Biochemist: The starting design is an antibody Fv against the outer-membrane lipoprotein LolB from Acidovorax.

Target: MVAKPERPYWSGRLALQMEEESAQSFSALFELEGSEDQGELILLSPLGNTLGKLKWSSEGATLQTGQQEQTSHSLDALLAQVTGEAIPIKAIFDWLRGIETNAAGWVADLSALSQGRITAQRSDPKPKAILRIAFTH

Starting design: VH: QVQLVQSGAEVKKPGASVKVSCKASGYNFLRSEIEWVRQAPRQGLEWMGEIIPRDGTTRLNQKFKDRVTMTRDTSTSTVYMELSSLRSEDTAVYYCARTPFGGAPIYWGQGTLVTVSS VL: DIVMTQTPLSLSVTPGQPASISCRSSQSLLDDLGFTLLYWYLHKPGQPPQLLIYEVSNRVSGVPDRFSGSGSGTDFTLKISRVEAEDVGVYYCMQSLQGPRTFGGGTKVEIK

Co-folded model of the target and the binder:
Amino acid sequence: MVAKPERPYWSGRLALQMEEESAQSFSALFELEGSEDQGELILLSPLGNTLGKLKWSSEGATLQTGQQEQTSHSLDALLAQVTGEAIPIKAIFDWLRGIETNAAGWVADLSALSQGRITAQRSDPKPKAILRIAFTH
Amino acid sequence: QVQLVQSGAEVKKPGASVKVSCKASGYNFLRSEIEWVRQAPRQGLEWMGEIIPRDGTTRLNQKFKDRVTMTRDTSTSTVYMELSSLRSEDTAVYYCARTPFGGAPIYWGQGTLVTVSS
Amino acid sequence: DIVMTQTPLSLSVTPGQPASISCRSSQSLLDDLGFTLLYWYLHKPGQPPQLLIYEVSNRVSGVPDRFSGSGSGTDFTLKISRVEAEDVGVYYCMQSLQGPRTFGGGTKVEIK
């Protein structure tokens, strides 16, 4: 009997806030599966409607929004079309695993990781951005 | 279309158990929580607990923890709630509901009336 | 457990007139991501509960715009600008900040 491969899977909520008054720039529920090399990210409204589905592999990355589909070799650029900012997906995998990787100006605070929380800040380029993630594994 | 279809009404005697099923369709069963909420006659809504279908993890309201069991069958996309040692105050309509991770219950089953009478 | 207190217990409303329902929580419903996890449900006779408002003020698609939610911290309000016959039922607030999820005691809305 062949052992069933385990695919890492995380779900939860994320919020992106730009350095402005208290309004958030983007927020969503999310489902993240796989690894930095091959995986899928689904962003959803709080009611579970798909806002965007991002898939990547050695063949490249695709973003599906509604009935439109785009392809690119730049995973972070595709995600930025939904969230408004380039969020470093590869670094997010490290952060979820407890590794404080710095990427593209983002620095993570993993002190609450055992409670399923990540806060990351990007100070450059301006404006400053704060990414907050609440997840279960 | 997301749909939750529950098993039919039950009549039970005090001390018995009841097992209510909730069959999900129209979405990825493994990508949300299923919650159970009940309403006794002339009472408000009461949360009983939740199950995560992917791994079977449950979180139960302390009020019911020693009498309620929640399970799932991923091959049939079905969750079950079993309430044991039934009392007359357990007479209620029992609802299952789908909750997106990080969200709130939005899609509800039709409800299952459980009547506990001697 | 977070206690949710609704007032009034019931409302008897002339059709076309406004209604207002208050919900107060025993602690702030603001989470560490900046969301306030307060929800409004309508439970009509013979139907399962229906989500109307998520996260304080956001209407679910298909809910009429006469429904509006407001509030922050521990004090929240659901307003119906013009009550119609189809709005009859019991309204519940619910918090999703921590388990167990808890509902308010309900507010019955009737047409007089």

How does it sit?

Structural biologist: It has no reliable placement on LolB. All structures and binding outcomes here are computed predictions, not laboratory measurements. Numbering runs sequentially along each chain; binder residues carry VH or VL, and all others are the target's. The template is the best design so far.

Biochemist: Is D to Y at VH position 55 an upgrade over the start?

Structural biologist: Yes, a large predicted upgrade, and it becomes the template. The Fv now settles, with this CDR-H2 tyrosine against H137. An aromatic ring plausibly offers packing surface that the short, charged aspartate lacks.

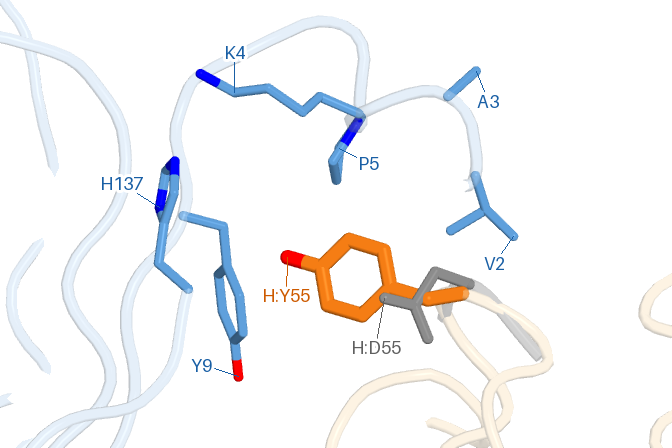
VH D to Y at position 55 with target P5, Y9 and H137; the old side chain is gray, the new orange and target residues blue. The close-ups each come from a single predicted structure, whose polar contacts are dashed; the text follows the consensus of the predictions, so the two can differ.

Biochemist: If built, would R to Y at VH position 54 beat the template?

Structural biologist: Probably not; it is predicted to fall short. Both side chains lie against Y9, and tyrosine adds P5. VH R72 also reaches V2, and the VH G102 backbone hydrogen-bonds to R13. These gains leave the decline unexplained.

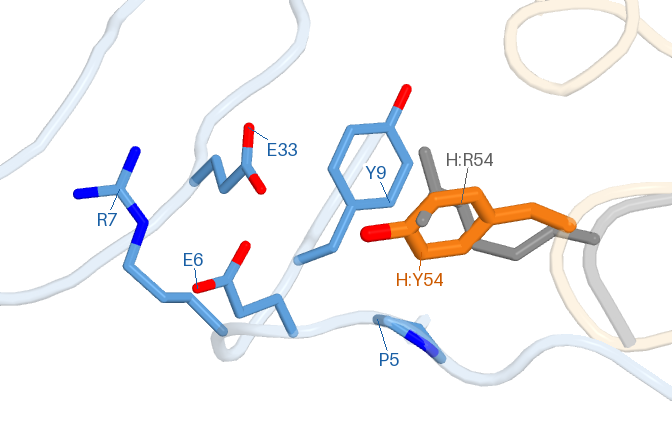
VH R to Y at position 54, with target P5 and Y9.

Biochemist: Does G to S at VH position 103 compromise binding?

Structural biologist: No, predicted binding improves, and serine is kept. The CDR-H3 glycine only grazes L29 and P46, whereas serine hydrogen-bonds to the P46 backbone, probably helping to secure that target loop.

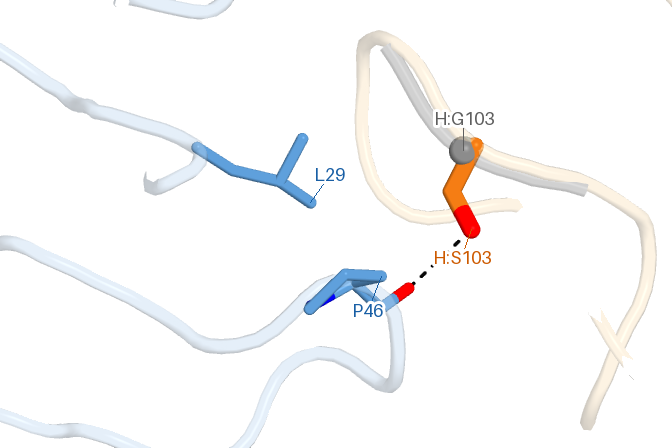
VH G to S at position 103, with target L29 and P46.

Biochemist: On this template, does R to Y at VH position 54 make the binder less sticky?

Structural biologist: No, it is modelled as about equally sticky, so arginine stays. Tyrosine keeps the Y9 contact, rests on E33, and hydrogen-bonds to E33 and the R7 backbone. VH R31 and VH Y55 also engage Y9, yet no net benefit follows.

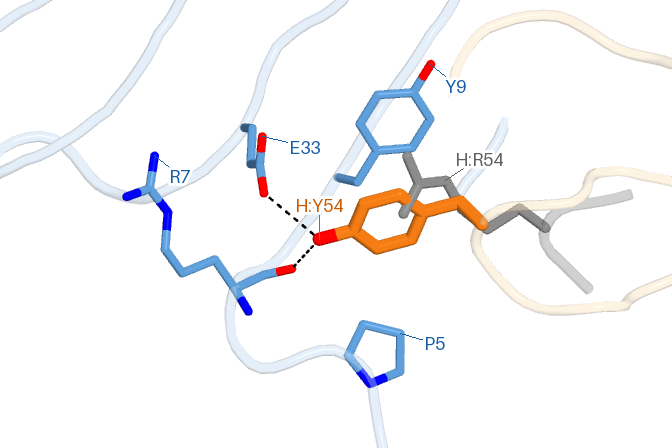
VH R to Y at position 54, with target R7, Y9 and E33.

Biochemist: Is Y to F at VH position 55 better, worse or the same?

Structural biologist: Far worse, by prediction. Tyrosine lies against P5 and H137, while phenylalanine finds no lasting contact. The Fv shifts, losing the VH R31 salt bridge to E40 and the VL D32 packing against R117. The hydroxyl appears to help hold the arrangement.

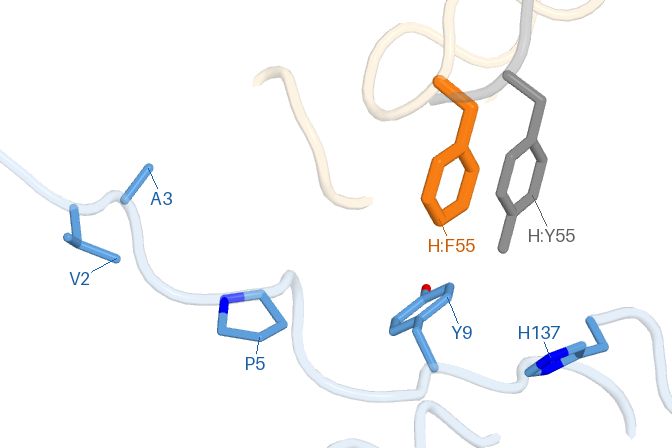
VH Y to F at position 55, with target P5, Y9 and H137.

Biochemist: True or false: Y to L at VH position 107, with F to T at VL position 35, weakens binding.

Structural biologist: False; predicted binding is tighter, and both carry forward. VH Y107 brushes L47 and N49, while leucine has no stable partner. VL F35 lies against R13, A15 and S27; threonine instead hydrogen-bonds to Q24. R13 switches its salt bridge from VL E55 to VL D31, and VH S103 settles against L29 and P46, though VH R31 loses its bridge to E40. Neither mutation can be credited alone.

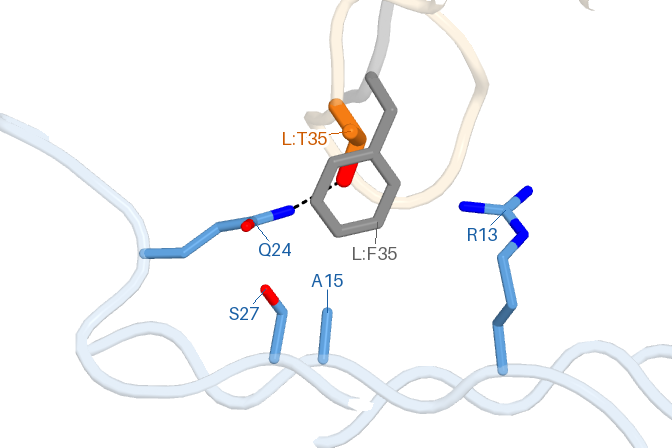
VL F to T at position 35, with target R13, A15, Q24 and S27.

Biochemist: With those in place, is R to Y at VH position 54 an upgrade?

Structural biologist: No, a predicted downgrade. Either residue rests on Y9, and VH R31 gains contact there too, so the contacts offer no clear cause.

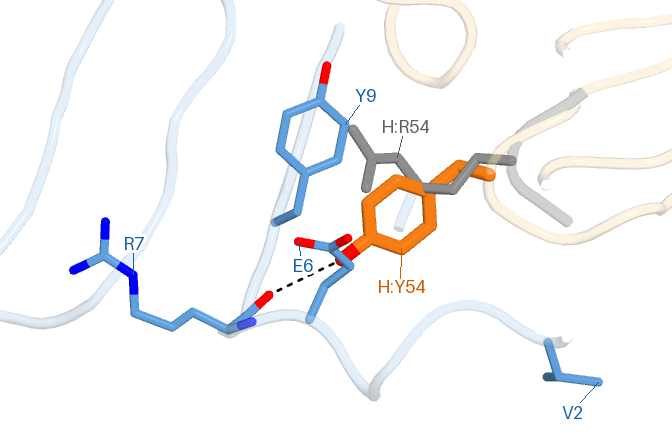
VH R to Y at position 54, with target R7 and Y9.

Biochemist: Would a variant with D to G at VL position 32 and L to Y at VL position 33 beat the template?

Structural biologist: Probably not; it is expected to fall far short. Glycine gives up the salt bridge and packing with R117. Leucine nestles among R13, L14, A15, R132 and A134, its backbone hydrogen-bonded to Q24. Tyrosine instead meets S11, G12, R13 and L29, hydrogen-bonding to S11, and the Fv sits differently. Lost charge, added bulk or both could be responsible.

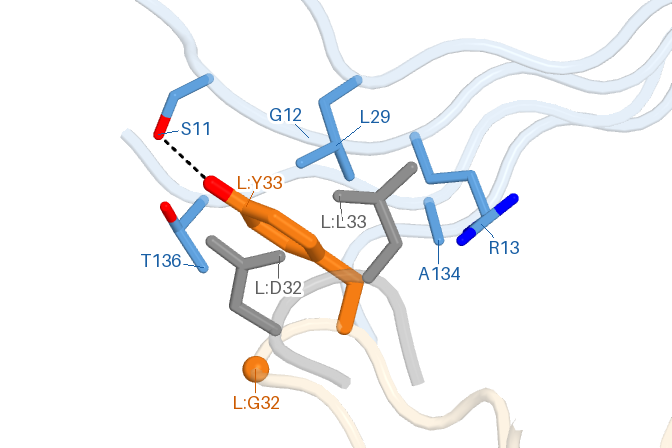
VL D to G at position 32 and L to Y at position 33, with target S11, R13 and L29, the old binder laid onto the new pose.

Biochemist: Does Y to F at VH position 55 compromise the current template?

Structural biologist: Yes, predicted binding suffers. Here tyrosine only skims Y9 and H137, while phenylalanine presses against P5 and Y9. The hydroxyl again seems useful, though these contacts don't show why.

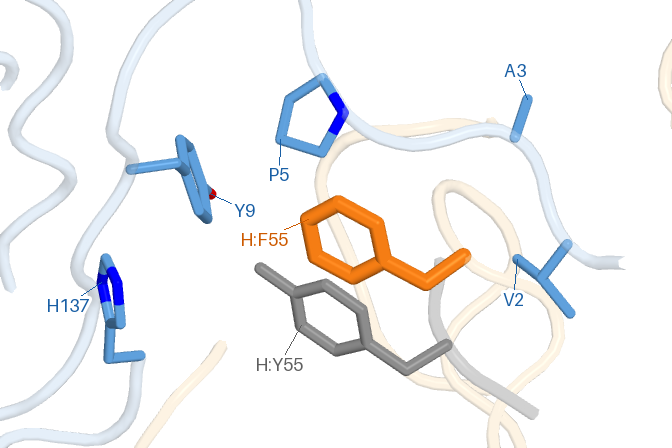
VH Y to F at position 55, with target P5, Y9 and H137.

Biochemist: Is the binder less sticky with D to W at VL position 31 and T to N at VL position 35?

Structural biologist: Yes, far less sticky in the prediction. Tryptophan lies against R13 but cannot replace aspartate's salt bridge. Asparagine just brushes S27, where threonine had a hydrogen bond to Q24. The Fv shifts, and packing is lost between VH P100 and G48, VH S103 and P46, and VL D32 and R117. The two polar links may jointly position CDR-L1.

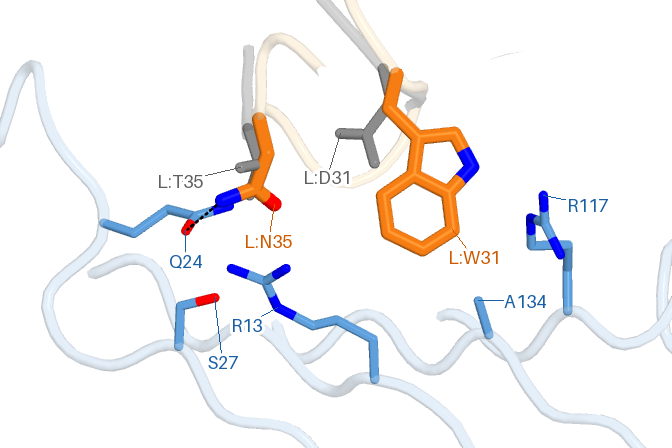
VL D to W at position 31 and T to N at position 35, with target R13, Q24 and S27.

Biochemist: Is R to Y at VH position 54, with F to A at VH position 101, better, worse or the same?

Structural biologist: Better, as computed, and both join the template. VH Y54 keeps arginine's Y9 contact, adds packing with E33, and hydrogen-bonds to E33 and the R7 backbone. Alanine touches S11, as phenylalanine does. VH R31 gains Y9 and a salt bridge to E40, and VH Y55 hydrogen-bonds to the Y9 backbone. The tyrosine mutation alone hurts the same template, so the smaller CDR-H3 residue may let it seat properly, but alanine's own effect is not isolated.

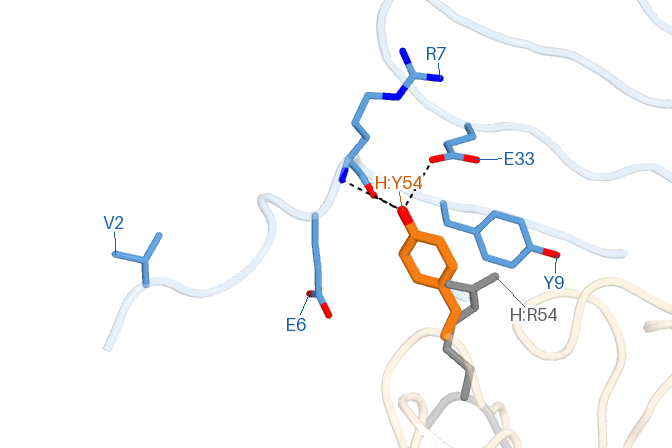
VH R to Y at position 54, with target R7, Y9 and E33.

Biochemist: True or false: Y to D at VH position 54 loosens binding.

Structural biologist: True, according to the prediction. Aspartate keeps none of tyrosine's contacts with R7, Y9 and E33. VH R31 loses its bridges to E31 and E40, and VH Y55 its bond to Y9. A short acid probably suits this acidic patch poorly.

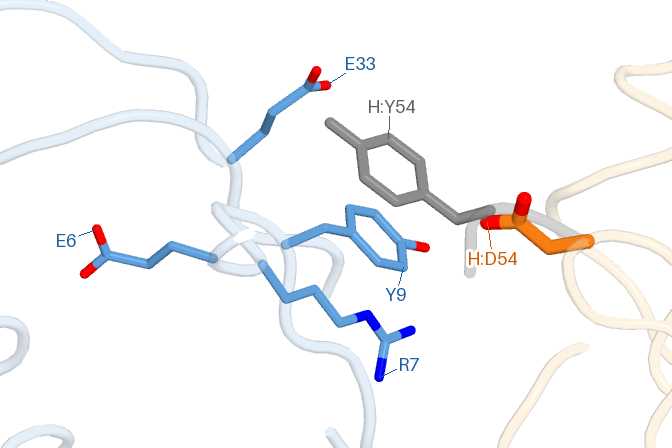
VH Y to D at position 54, with target R7, Y9 and E33.

Biochemist: Is S to I at VH position 32, with Y to V at VL position 54, an upgrade?

Structural biologist: No, a modelled downgrade. Isoleucine, like serine, only grazes Y9 and E31; valine, like the framework tyrosine, meets P46 and L47. VH R31 gains contacts with Y9 and E33, but VH P100, VH S103 and VH I106 lose their packing on G48, P46 and L47 respectively. That looser hold may explain the pair's cost.

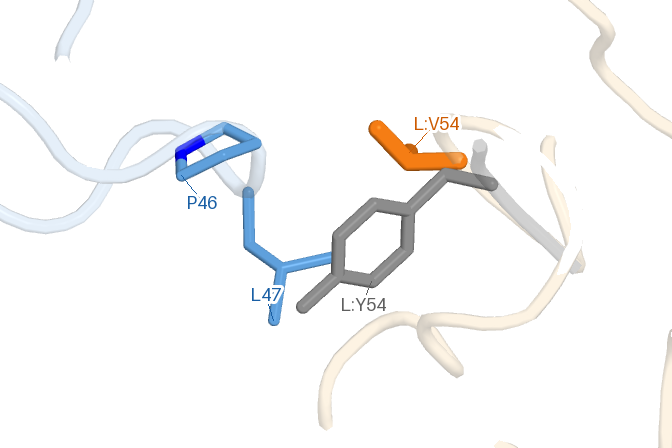
VL Y to V at position 54, with target P46 and L47.

Biochemist: If built, would T to E at VL position 35 beat the template?

Structural biologist: Probably not; they are predicted to be about even, so threonine stays. A hydrogen bond to S27 replaces the one to Q24, apparently a fair exchange.

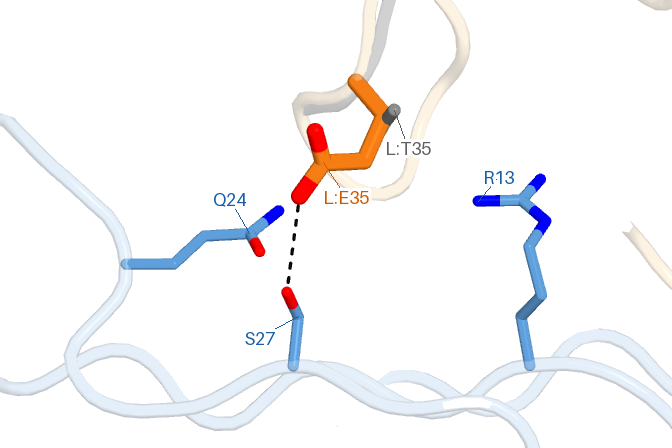
VL T to E at position 35, with target Q24 and S27.

Biochemist: Do L to Y at VL position 33 and G to Y at VL position 34 compromise binding?

Structural biologist: Yes, computed binding weakens. VL Y33 keeps A15, R132 and A134, adds R117 and I133, and hydrogen-bonds to the I133 and A134 backbones, but drops leucine's contacts with R13, L14 and Q24. VL Y34 rests on Q17, whereas glycine skims Q24. VL T35 loses its Q24 bond and VH Y54 its E33 packing, so the rings may displace more useful contacts than they add.

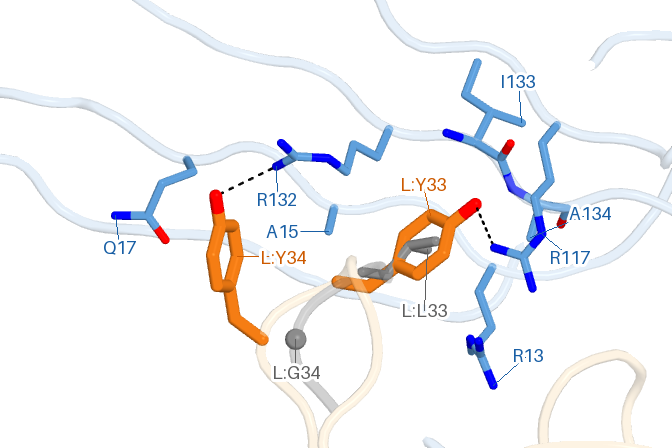
VL L to Y at position 33 and G to Y at position 34, with target Q17, R117, I133 and A134.

Biochemist: Is the binder less sticky with Y to F at VH position 55 and G to F at VH position 102?

Structural biologist: Yes, far less by prediction, with no reliable placement left. In the template, VH Y55 lies against Y9 and H137 and hydrogen-bonds to the Y9 backbone, while the VH G102 backbone bonds to R13. Losing the hydroxyl hurts earlier templates, and a ring replacing glycine may also crowd CDR-H3.

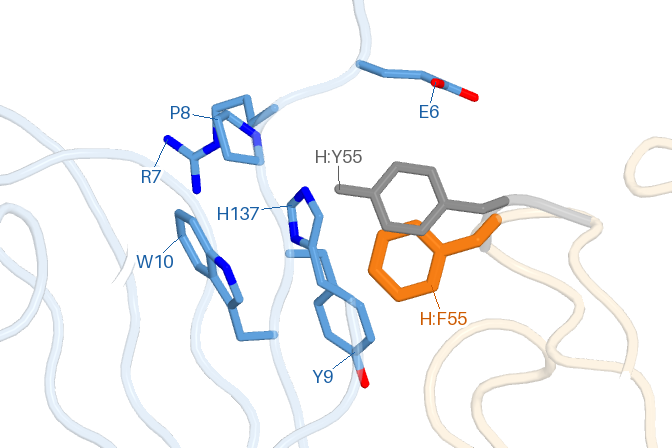
VH Y to F at position 55, with target Y9 and H137, the variant laid onto the template's pose.

Biochemist: Which design comes out best overall?

Structural biologist: The one carrying VH Y54, VH Y55, VH A101, VH S103, VH L107 and VL T35. It is predicted to bind far better than the start, with a confidently modelled interface.

Final design: VH: QVQLVQSGAEVKKPGASVKVSCKASGYNFLRSEIEWVRQAPRQGLEWMGEIIPYYGTTRLNQKFKDRVTMTRDTSTSTVYMELSSLRSEDTAVYYCARTPAGSAPILWGQGTLVTVSS VL: DIVMTQTPLSLSVTPGQPASISCRSSQSLLDDLGTTLLYWYLHKPGQPPQLLIYEVSNRVSGVPDRFSGSGSGTDFTLKISRVEAEDVGVYYCMQSLQGPRTFGGGTKVEIK

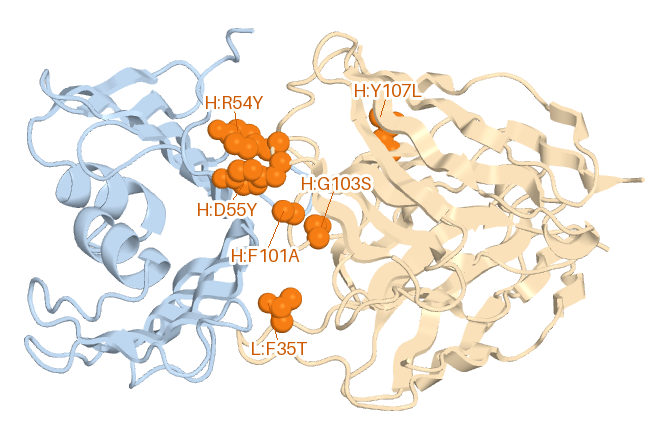
The whole final complex, target pale blue and binder pale orange, with side chains that differ from the start as orange spheres.

Biochemist: What does this target want from a binder?

Structural biologist: Around Y9, the predictions favor tyrosines that both pack and hydrogen-bond: VH Y55, and VH Y54 when accompanied by the small VH A101. Nearby, positive VH R31 pairs with E31, E33 and E40. The loop from P46 to G48 takes a small hydrogen-bond donor at VH position 103 and packing from VH P100, VH I106 and VL Y54.

In CDR-L1, they favor acids at VL positions 31 and 32 for R13 and R117, leucine at VL position 33, and threonine or glutamate at VL position 35. They disfavor phenylalanine at VH position 55, aspartate at VH position 54, and the combinations that put large rings at VL positions 31, 33 or 34 or VH position 102.